Student: The target is a Ntr-type mannitol/fructose-specific IIA component of the phosphotransferase system, from Spirochaetota.

Its sequence is: MNYRVNAVEAQVFFDNGSVVWELESETKYDAIHEVIYRSPIFRNLPGFDLDQFYQVVHHRESLQSTGFGHGVAVAHGRTPMVADSVVALGVSRQGIDYQAMDNRPVHLLFVVATHPDQQLNYLKVLSSLITLVRQESFRREIFACLCQEEIEEKLCHGMARILMKTGRRESFTL

The starting design, a 78-residue minibinder, is: QSEVERYLERAEEKLERAAEVPPGSDEWWDLVYEGLQDLIYALEDWSPEEDPEVVESLREIVRNLASDPKKASIVALL

In silico complex, binder last:
């Protein structure tokens, strides 16, 4: 029984400073920029170049929109500047003109940084985010929150529940 | 054909089917989720010491999807 203890368990979390509430930007690239530059979770990472990461995410977004529907987008970039996946969320009640696939505004903009060698971890993060944000009740709970800390708490708890359902049943020994 | 290869083929089939339905629809999300689960199972079935060829196989799936404009929505996720 083997488990990549620190890498797997550290891949999906929201910590204090991972939520930007509320986004002021009204368009896609301004909003991506705002999440990256206002999120303490990116700003406080040692050796993390915000401009370089923004350029990576901007380039990937320019190839295809990550606005997938239900008011959600998952902008992402691969960078060796992180060891684990780092996730930030920008919330916009009024909506972002994101060119989403369903032609509706984006209200929940996730920005994900993942190391290029950690594709499995990225897929697990993406799968968990999809499971969570597909739930209309979760999206409504986020918009009912009264401050950034409430949003962070609901996000952390929601992700923890999903990870417990999908990956926590098996015991692993190194 | 190995179990890992079987999961990769299943994942690609589901992701290709997702490209044939309206993006963002419930059916689209179901297919994407199921395709992601198959990719995860394929990658988890290998030990860390296995050939990195599995990662290159995943990149090739992304490249094949990216070569078809109808599949752009799926490529954006990966």
């Amino acid at each position: 029984m083997n488990y990549r203890v620190n890498a797997v368990e550290a891949q999906v979390f929201f910590d204090n400073g991972s939520v930007v509430w509320e986004l002021e930007s009204e368009t896609k690239y301004d909003a991506i920029h705002e999440v990256i530059y206002r999120s303490p979770i990116f700003r406080n990472l040692p050796g993390f170049d915000l401009d370089q990461f923004y350029q990576v995410v901007h380039h990937r977004e320019s190839l295809q929109s990550t606005g997938f529907g239900h008011g959600v987008a998952v902008a992402h970039g691969r960078t060796p500047m992180v060891a684990d996946s780092v996730v930030a969320l920008g919330v916009s009640r009024q909506g972002i003109d994101y060119q989403a696939m369903d032609n509706r505004p984006v209200h929940l903009l996730f920005v994900v940084a993942t190391h290029p060698d950690q594709q499995l971890n990225y897929l697990k993060v993406l799968s968990s985010l999809i499971t969570l944000v597909r739930q209309e009740s979760f999206r409504r709970e986020i918009f009912a929150c009264l401050c950034q800390e409430e949003i962070e708490e609901k996000l952390c708890h929601g992700m923890a529940r999903i990870l417990m359902k999908t990956g926590r049943r098996e015991s692993f020994t190194l | 054909q190995s179990e890992v290869e079987r999961y990769l083929e299943r994942a690609e089939e589901k992701l290709e089917r997702a490209a044939e339905v309206p993006p963002g629809s419930d059916e689209w999300w179901d297919l994407v989720y199921e395709g992601l689960q198959d990719l995860i199972y394929a990658l988890e079935d290998w030990s860390p010491e296995e050939d990195p060829e599995v990662v290159e196989s995943l990149r090739e799936i992304v490249r094949n999807l990216a070569s078809d404009p109808k599949k752009a929505s799926i490529v954006a996720l990966l």

How does it sit on the target?

Tutor: The structures and all changes in binding come from computation, not experiment. Along binder helix 2, W28 and W29 meet target F68, while L36, L39, I40 and L43 line a target helix bearing L120, L123 and L126. Binder D30 and E44 form salt bridges with target R134 and K124, respectively. At the binder's C-terminal end, A76, L77 and L78 make backbone hydrogen bonds to target H76, Y122 and R78.

Student: Call the best design so far the parent sequence. What does A72S, in binder helix 4, do?

Tutor: It is predicted to be harmless. Alanine only grazes target Q64, whereas serine hydrogen-bonds to it. That may merely replace a bond to water, and the substitution is not kept.

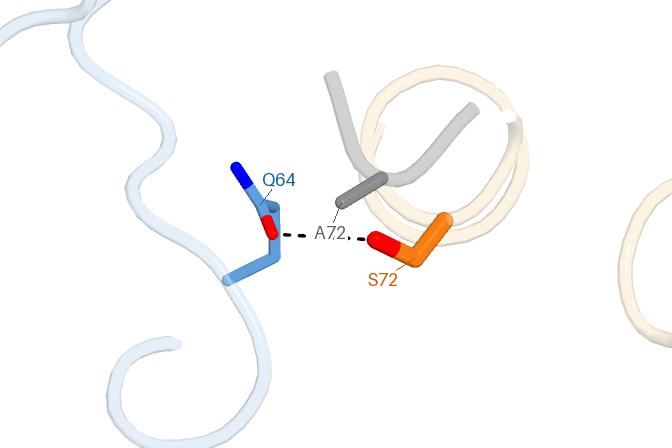
A72S beside target Q64, with the old side chain gray, the new one orange and target residues blue. Dashes in these pictures mark polar contacts in a single prediction; the text follows the consensus of the predictions, so the two can differ.

Student: And W29E, in helix 2?

Tutor: This variant underperforms in silico. Tryptophan lies against target F68, H70, I130 and R134. Glutamate hydrogen-bonds to H70 and forms a salt bridge with R134, but abandons F68 and I130. The polar gains apparently cannot repay the lost hydrophobic cover.

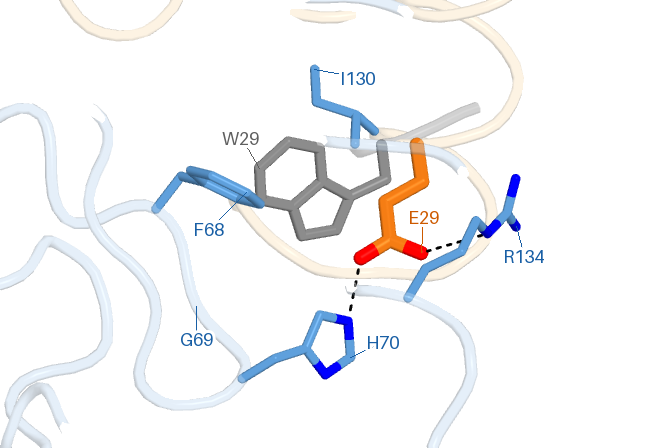
W29E with target F68, G69, H70, I130 and R134.

Student: What about L58T, in helix 3?

Tutor: It matches the parent sequence in silico and is not adopted. A faint contact with target Q119 disappears, and binder A76 loses its contacts with target Q64 and H76, without evident cost.

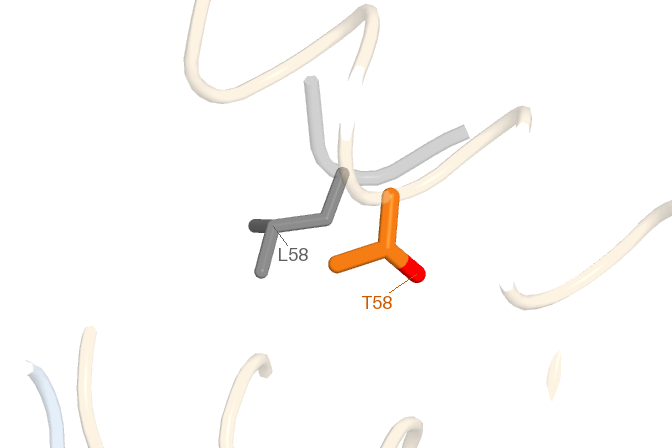
L58T, with the old binder laid onto the new pose.

Student: How does L78M, at the binder's tip, fare?

Tutor: It is predicted to be harmless. Methionine keeps the backbone bond to target R78, adds one to Q119 and reaches L123, which binder L39 stops touching. The trade looks even, and leucine stays.

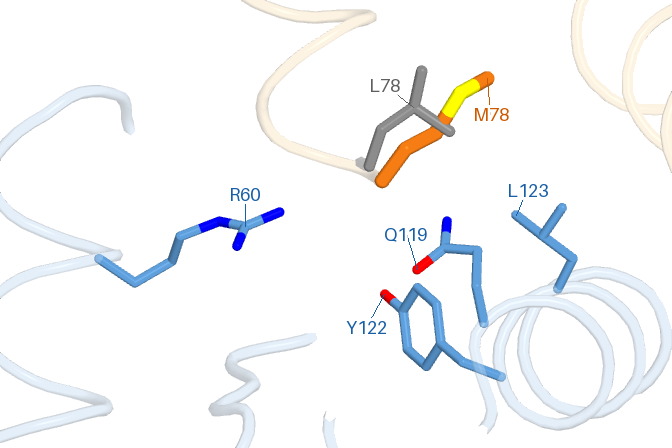
L78M with target R60, Q119, Y122 and L123.

Student: Suppose G24P, L77V and L78F come together?

Tutor: The variant ties with the parent sequence in silico. In the loop before helix 2, proline rests against target G69 and H70, which glycine only skims. Valine keeps target L126 but loses F68, while phenylalanine meets L123 and adds a backbone bond to H76. Binder A76 loses its contacts. Gains and losses may cancel, and none of the three is kept.

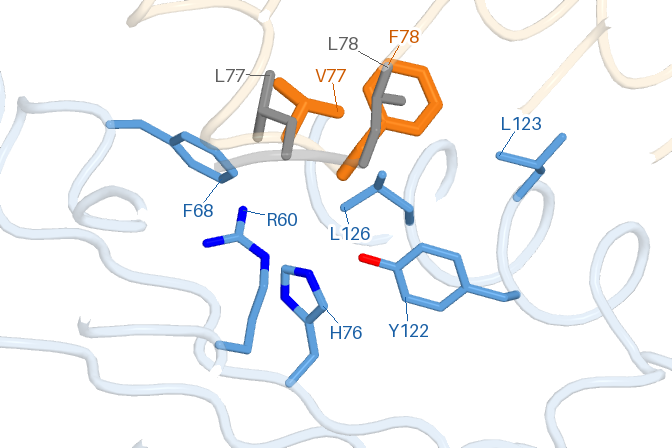
L77V and L78F with target R60, F68, H76, Y122, L123 and L126.

Student: What does P48R do?

Tutor: It is predicted to be neutral. Neither side chain at this loop position keeps contact with the target, and proline remains.

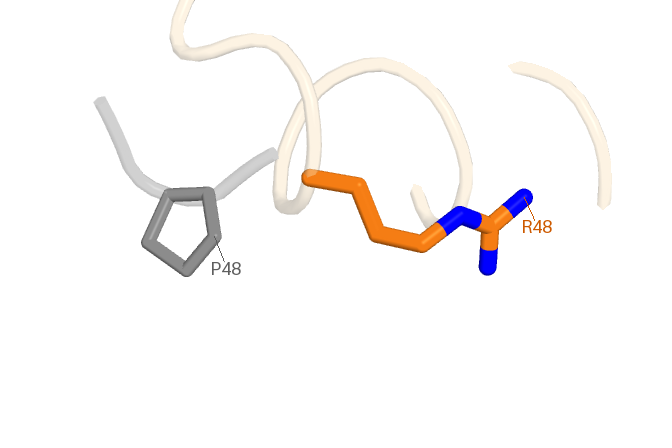
P48R, with the old binder laid onto the new pose.

Student: And L36I, in helix 2?

Tutor: This variant outperforms in silico and becomes the parent sequence. Leucine touches target L126 and S127; isoleucine keeps both and adds L123. Binder A72 also settles against target Q64. The two side chains are equal in size, so branching nearer the backbone probably fits this hydrophobic surface better.

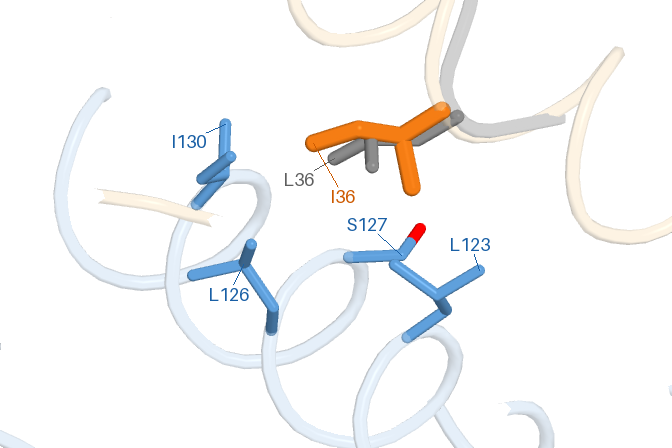
L36I with target L123, L126, S127 and I130.

Student: What happens with L78K?

Tutor: It is predicted to be very harmful. The backbone bond to target R78 goes and the binder shifts. Despite some new contacts, binder P23, W28 and I36 part from target M101, F68 and L126, respectively. A positive charge may be unwelcome near the target's arginines and hydrophobic helix.

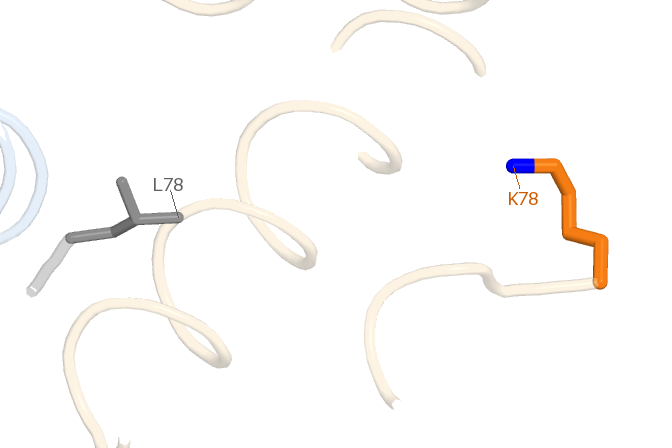
L78K, with the old binder laid onto the new pose.

Student: And L78Q?

Tutor: It underperforms badly in silico. The binder can no longer be placed reliably, so there are no new contacts to read. Glutamine is uncharged, so charge alone cannot explain both results. Since leucine, methionine and, in a combined variant, phenylalanine are tolerated, the position seems to need a hydrophobic side chain, perhaps to seat its backbone against target R78.

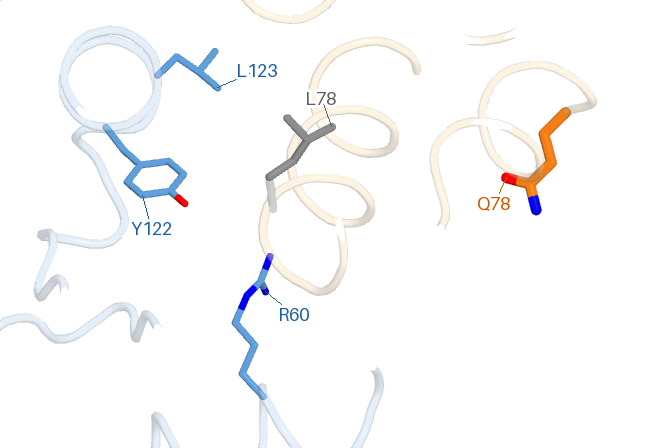
L78Q laid onto the earlier design's pose, with target R60, Y122 and L123.

Student: How about L39I, in helix 2?

Tutor: That substitution is predicted to be harmless, and it is not carried forward. Both isomers lean on target L123, so here the different branching reaches nothing new.

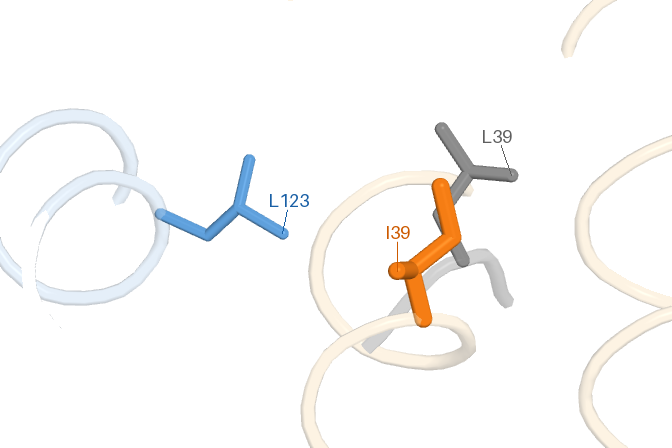
L39I beside target L123.

Student: What of L43V and E44L in helix 2, with S73T in helix 4?

Tutor: Together they are predicted to be very harmful, and no dependable binding arrangement emerges. In the parent sequence, binder L43 and E44 touch target L120, E44 pairs with target K124, and binder S73 meets target M101. Leucine cannot make that salt bridge and valine has a shorter reach, but no single substitution can be blamed.

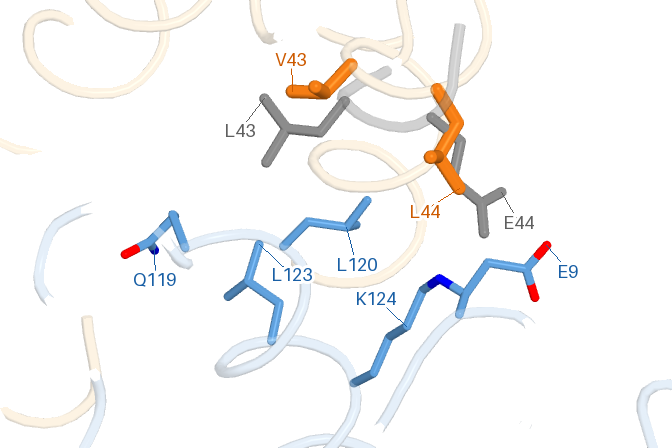
E44L and L43V laid onto the earlier design's pose, with target E9, Q119, L120, L123 and K124.

Student: And L39A, I40L and A72E together?

Tutor: In silico, the variant underperforms by a wide margin. Alanine no longer reaches target L123, and leucine at 40 keeps L123 and K124 but loses L120. Binder E44 also loses target L120 and its salt bridge to K124, while the new glutamate stays against target Q64. A loosened helix 2 is a plausible cause, though the individual effects cannot be separated.

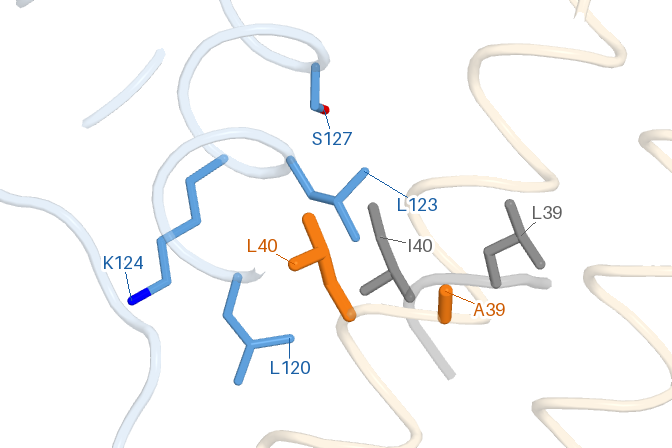
I40L and L39A with target L120, L123, K124 and S127.

Student: What does I36T do?

Tutor: It is predicted to be harmful. Threonine holds on to target L123 but gives up L126 and S127. It branches as isoleucine does, so branching alone seems insufficient without the hydrophobic bulk. Isoleucine stays.

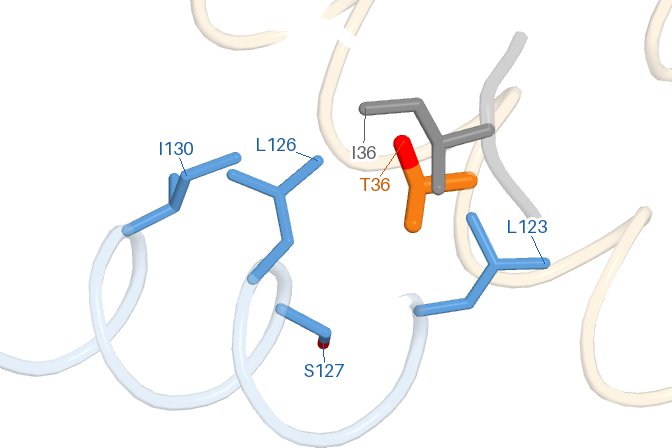
I36T with target L123, L126, S127 and I130.

Student: How does W29Y fare?

Tutor: It outperforms the parent sequence in silico and is carried forward. Tyrosine retains tryptophan's contacts with target F68, I130 and R134, though not H70 in this variant. Binder D26 gains a salt bridge to target R134, and binder A76 gains contacts with target R60 and T66. A smaller ring may let the binder settle better while preserving the hydrophobic cover that glutamate lacks.

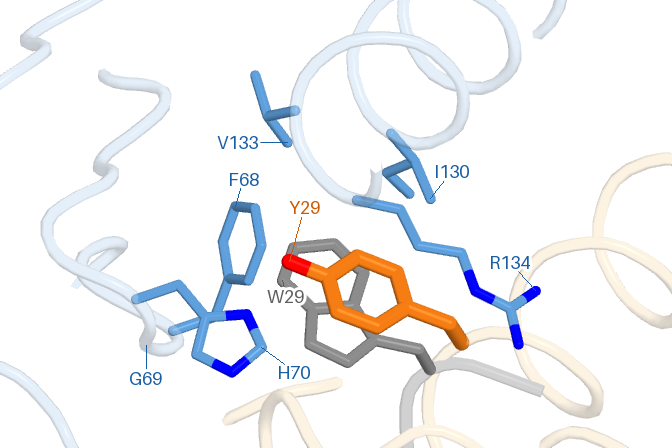
W29Y with target F68, G69, H70, I130, V133 and R134.

Student: What about G24Q, Y33L and R59A?

Tutor: The combination is predicted to be helpful, and all three join the parent sequence. Glycine at 24 by now makes backbone bonds to target F68 and H70; glutamine instead hydrogen-bonds to the F68 backbone and lies along G69 and H70. In helix 2, tyrosine at 33 only brushes target S127 and T131, whereas leucine nestles against S127 and I130. Position 59, in helix 3, has no lasting contact either way. Binder L77 gains target V74, and binder Q37 loses its bond to target S127. The contacts suggest positions 24 and 33 matter, but neither is tested alone.

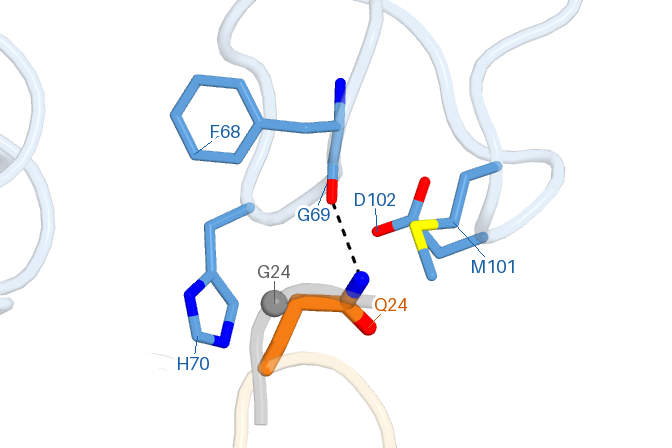
G24Q with target F68, G69, H70, M101 and D102.

Student: And S73H?

Tutor: It comes out level in silico, so serine stays. Histidine keeps the contact with target M101 and adds a hydrogen bond to Q64. As with A72S, bonding to that glutamine brings no clear benefit.

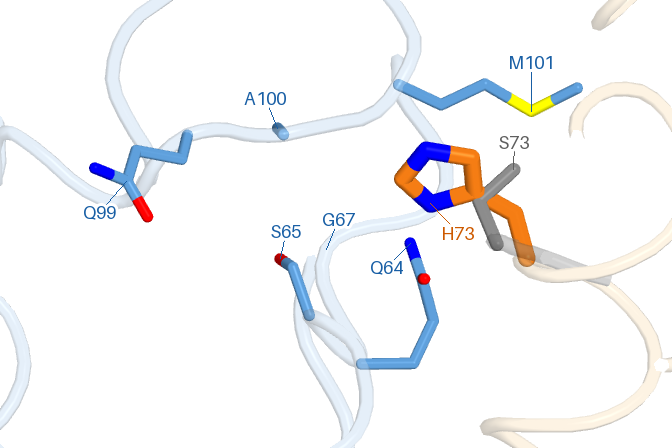
S73H with target Q64, S65, G67, Q99, A100 and M101.

Student: What does E16Q, in helix 1, do?

Tutor: It is predicted to be harmless and is not kept. Neither residue engages the target, which probably explains why removing the charge matters little.

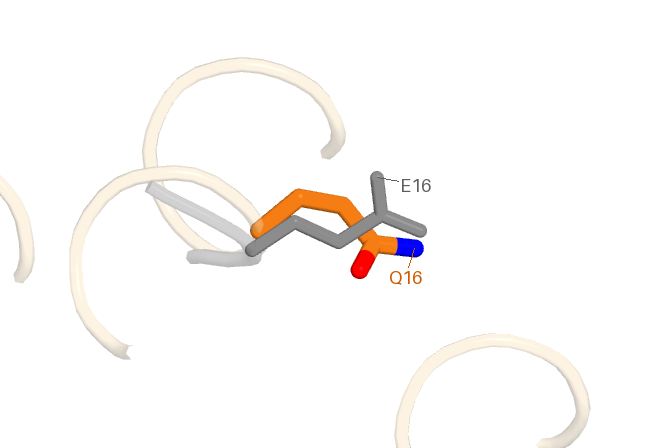
E16Q, with no target residue close enough to be drawn.

Student: And Y41D, in helix 2?

Tutor: The variant performs like the parent sequence in silico, and tyrosine remains. Although this helix carries much of the interface, neither residue at 41 makes a sustained contact with the target.

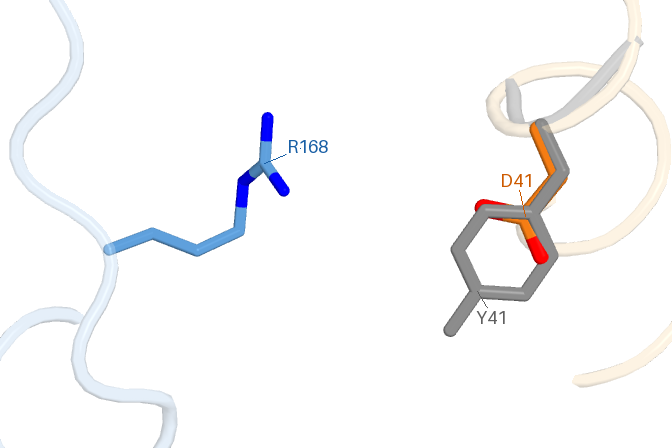
Y41D with target R168.

Student: Which design is best overall?

Tutor: The one carrying G24Q, W29Y, Y33L, L36I and R59A. It far outperforms the starting design in silico, and its interface is predicted with confidence.

Its sequence is: QSEVERYLERAEEKLERAAEVPPQSDEWYDLVLEGIQDLIYALEDWSPEEDPEVVESLAEIVRNLASDPKKASIVALL

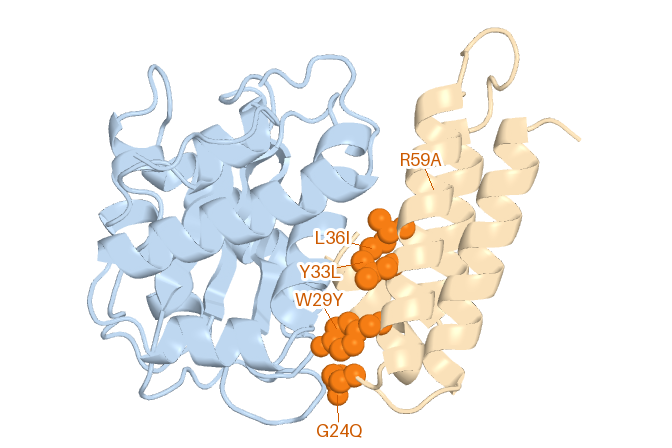
The final complex, with the target pale blue, the binder pale orange and side chains that differ from the start as orange spheres.

Student: So what does this target want from a binder?

Tutor: The predictions favor a well-fitted hydrophobic face on helix 2. Binder L33, I36, L39, I40 and L43 cover the target helix from Q119 to I130, with isoleucine preferred at 36 and either isomer accepted at 39. Position 29 favors an aromatic ring, tyrosine over tryptophan, against target F68 and I130, with binder W28 and Q24 also meeting the loop around F68. Acidic residues flank this face: binder D26 and D30 pair with target R134, and binder E44 with target K124. The C-terminal end contributes backbone hydrogen bonds and does well with hydrophobic side chains at binder 77 and 78.

The predictions disfavor lysine or glutamine at binder 78, glutamate at 29, threonine at 36, and combinations that trim the hydrophobic face while disturbing the E44 salt bridge. Extra hydrogen bonds to target Q64, and lone substitutions away from the interface, are predicted to gain little.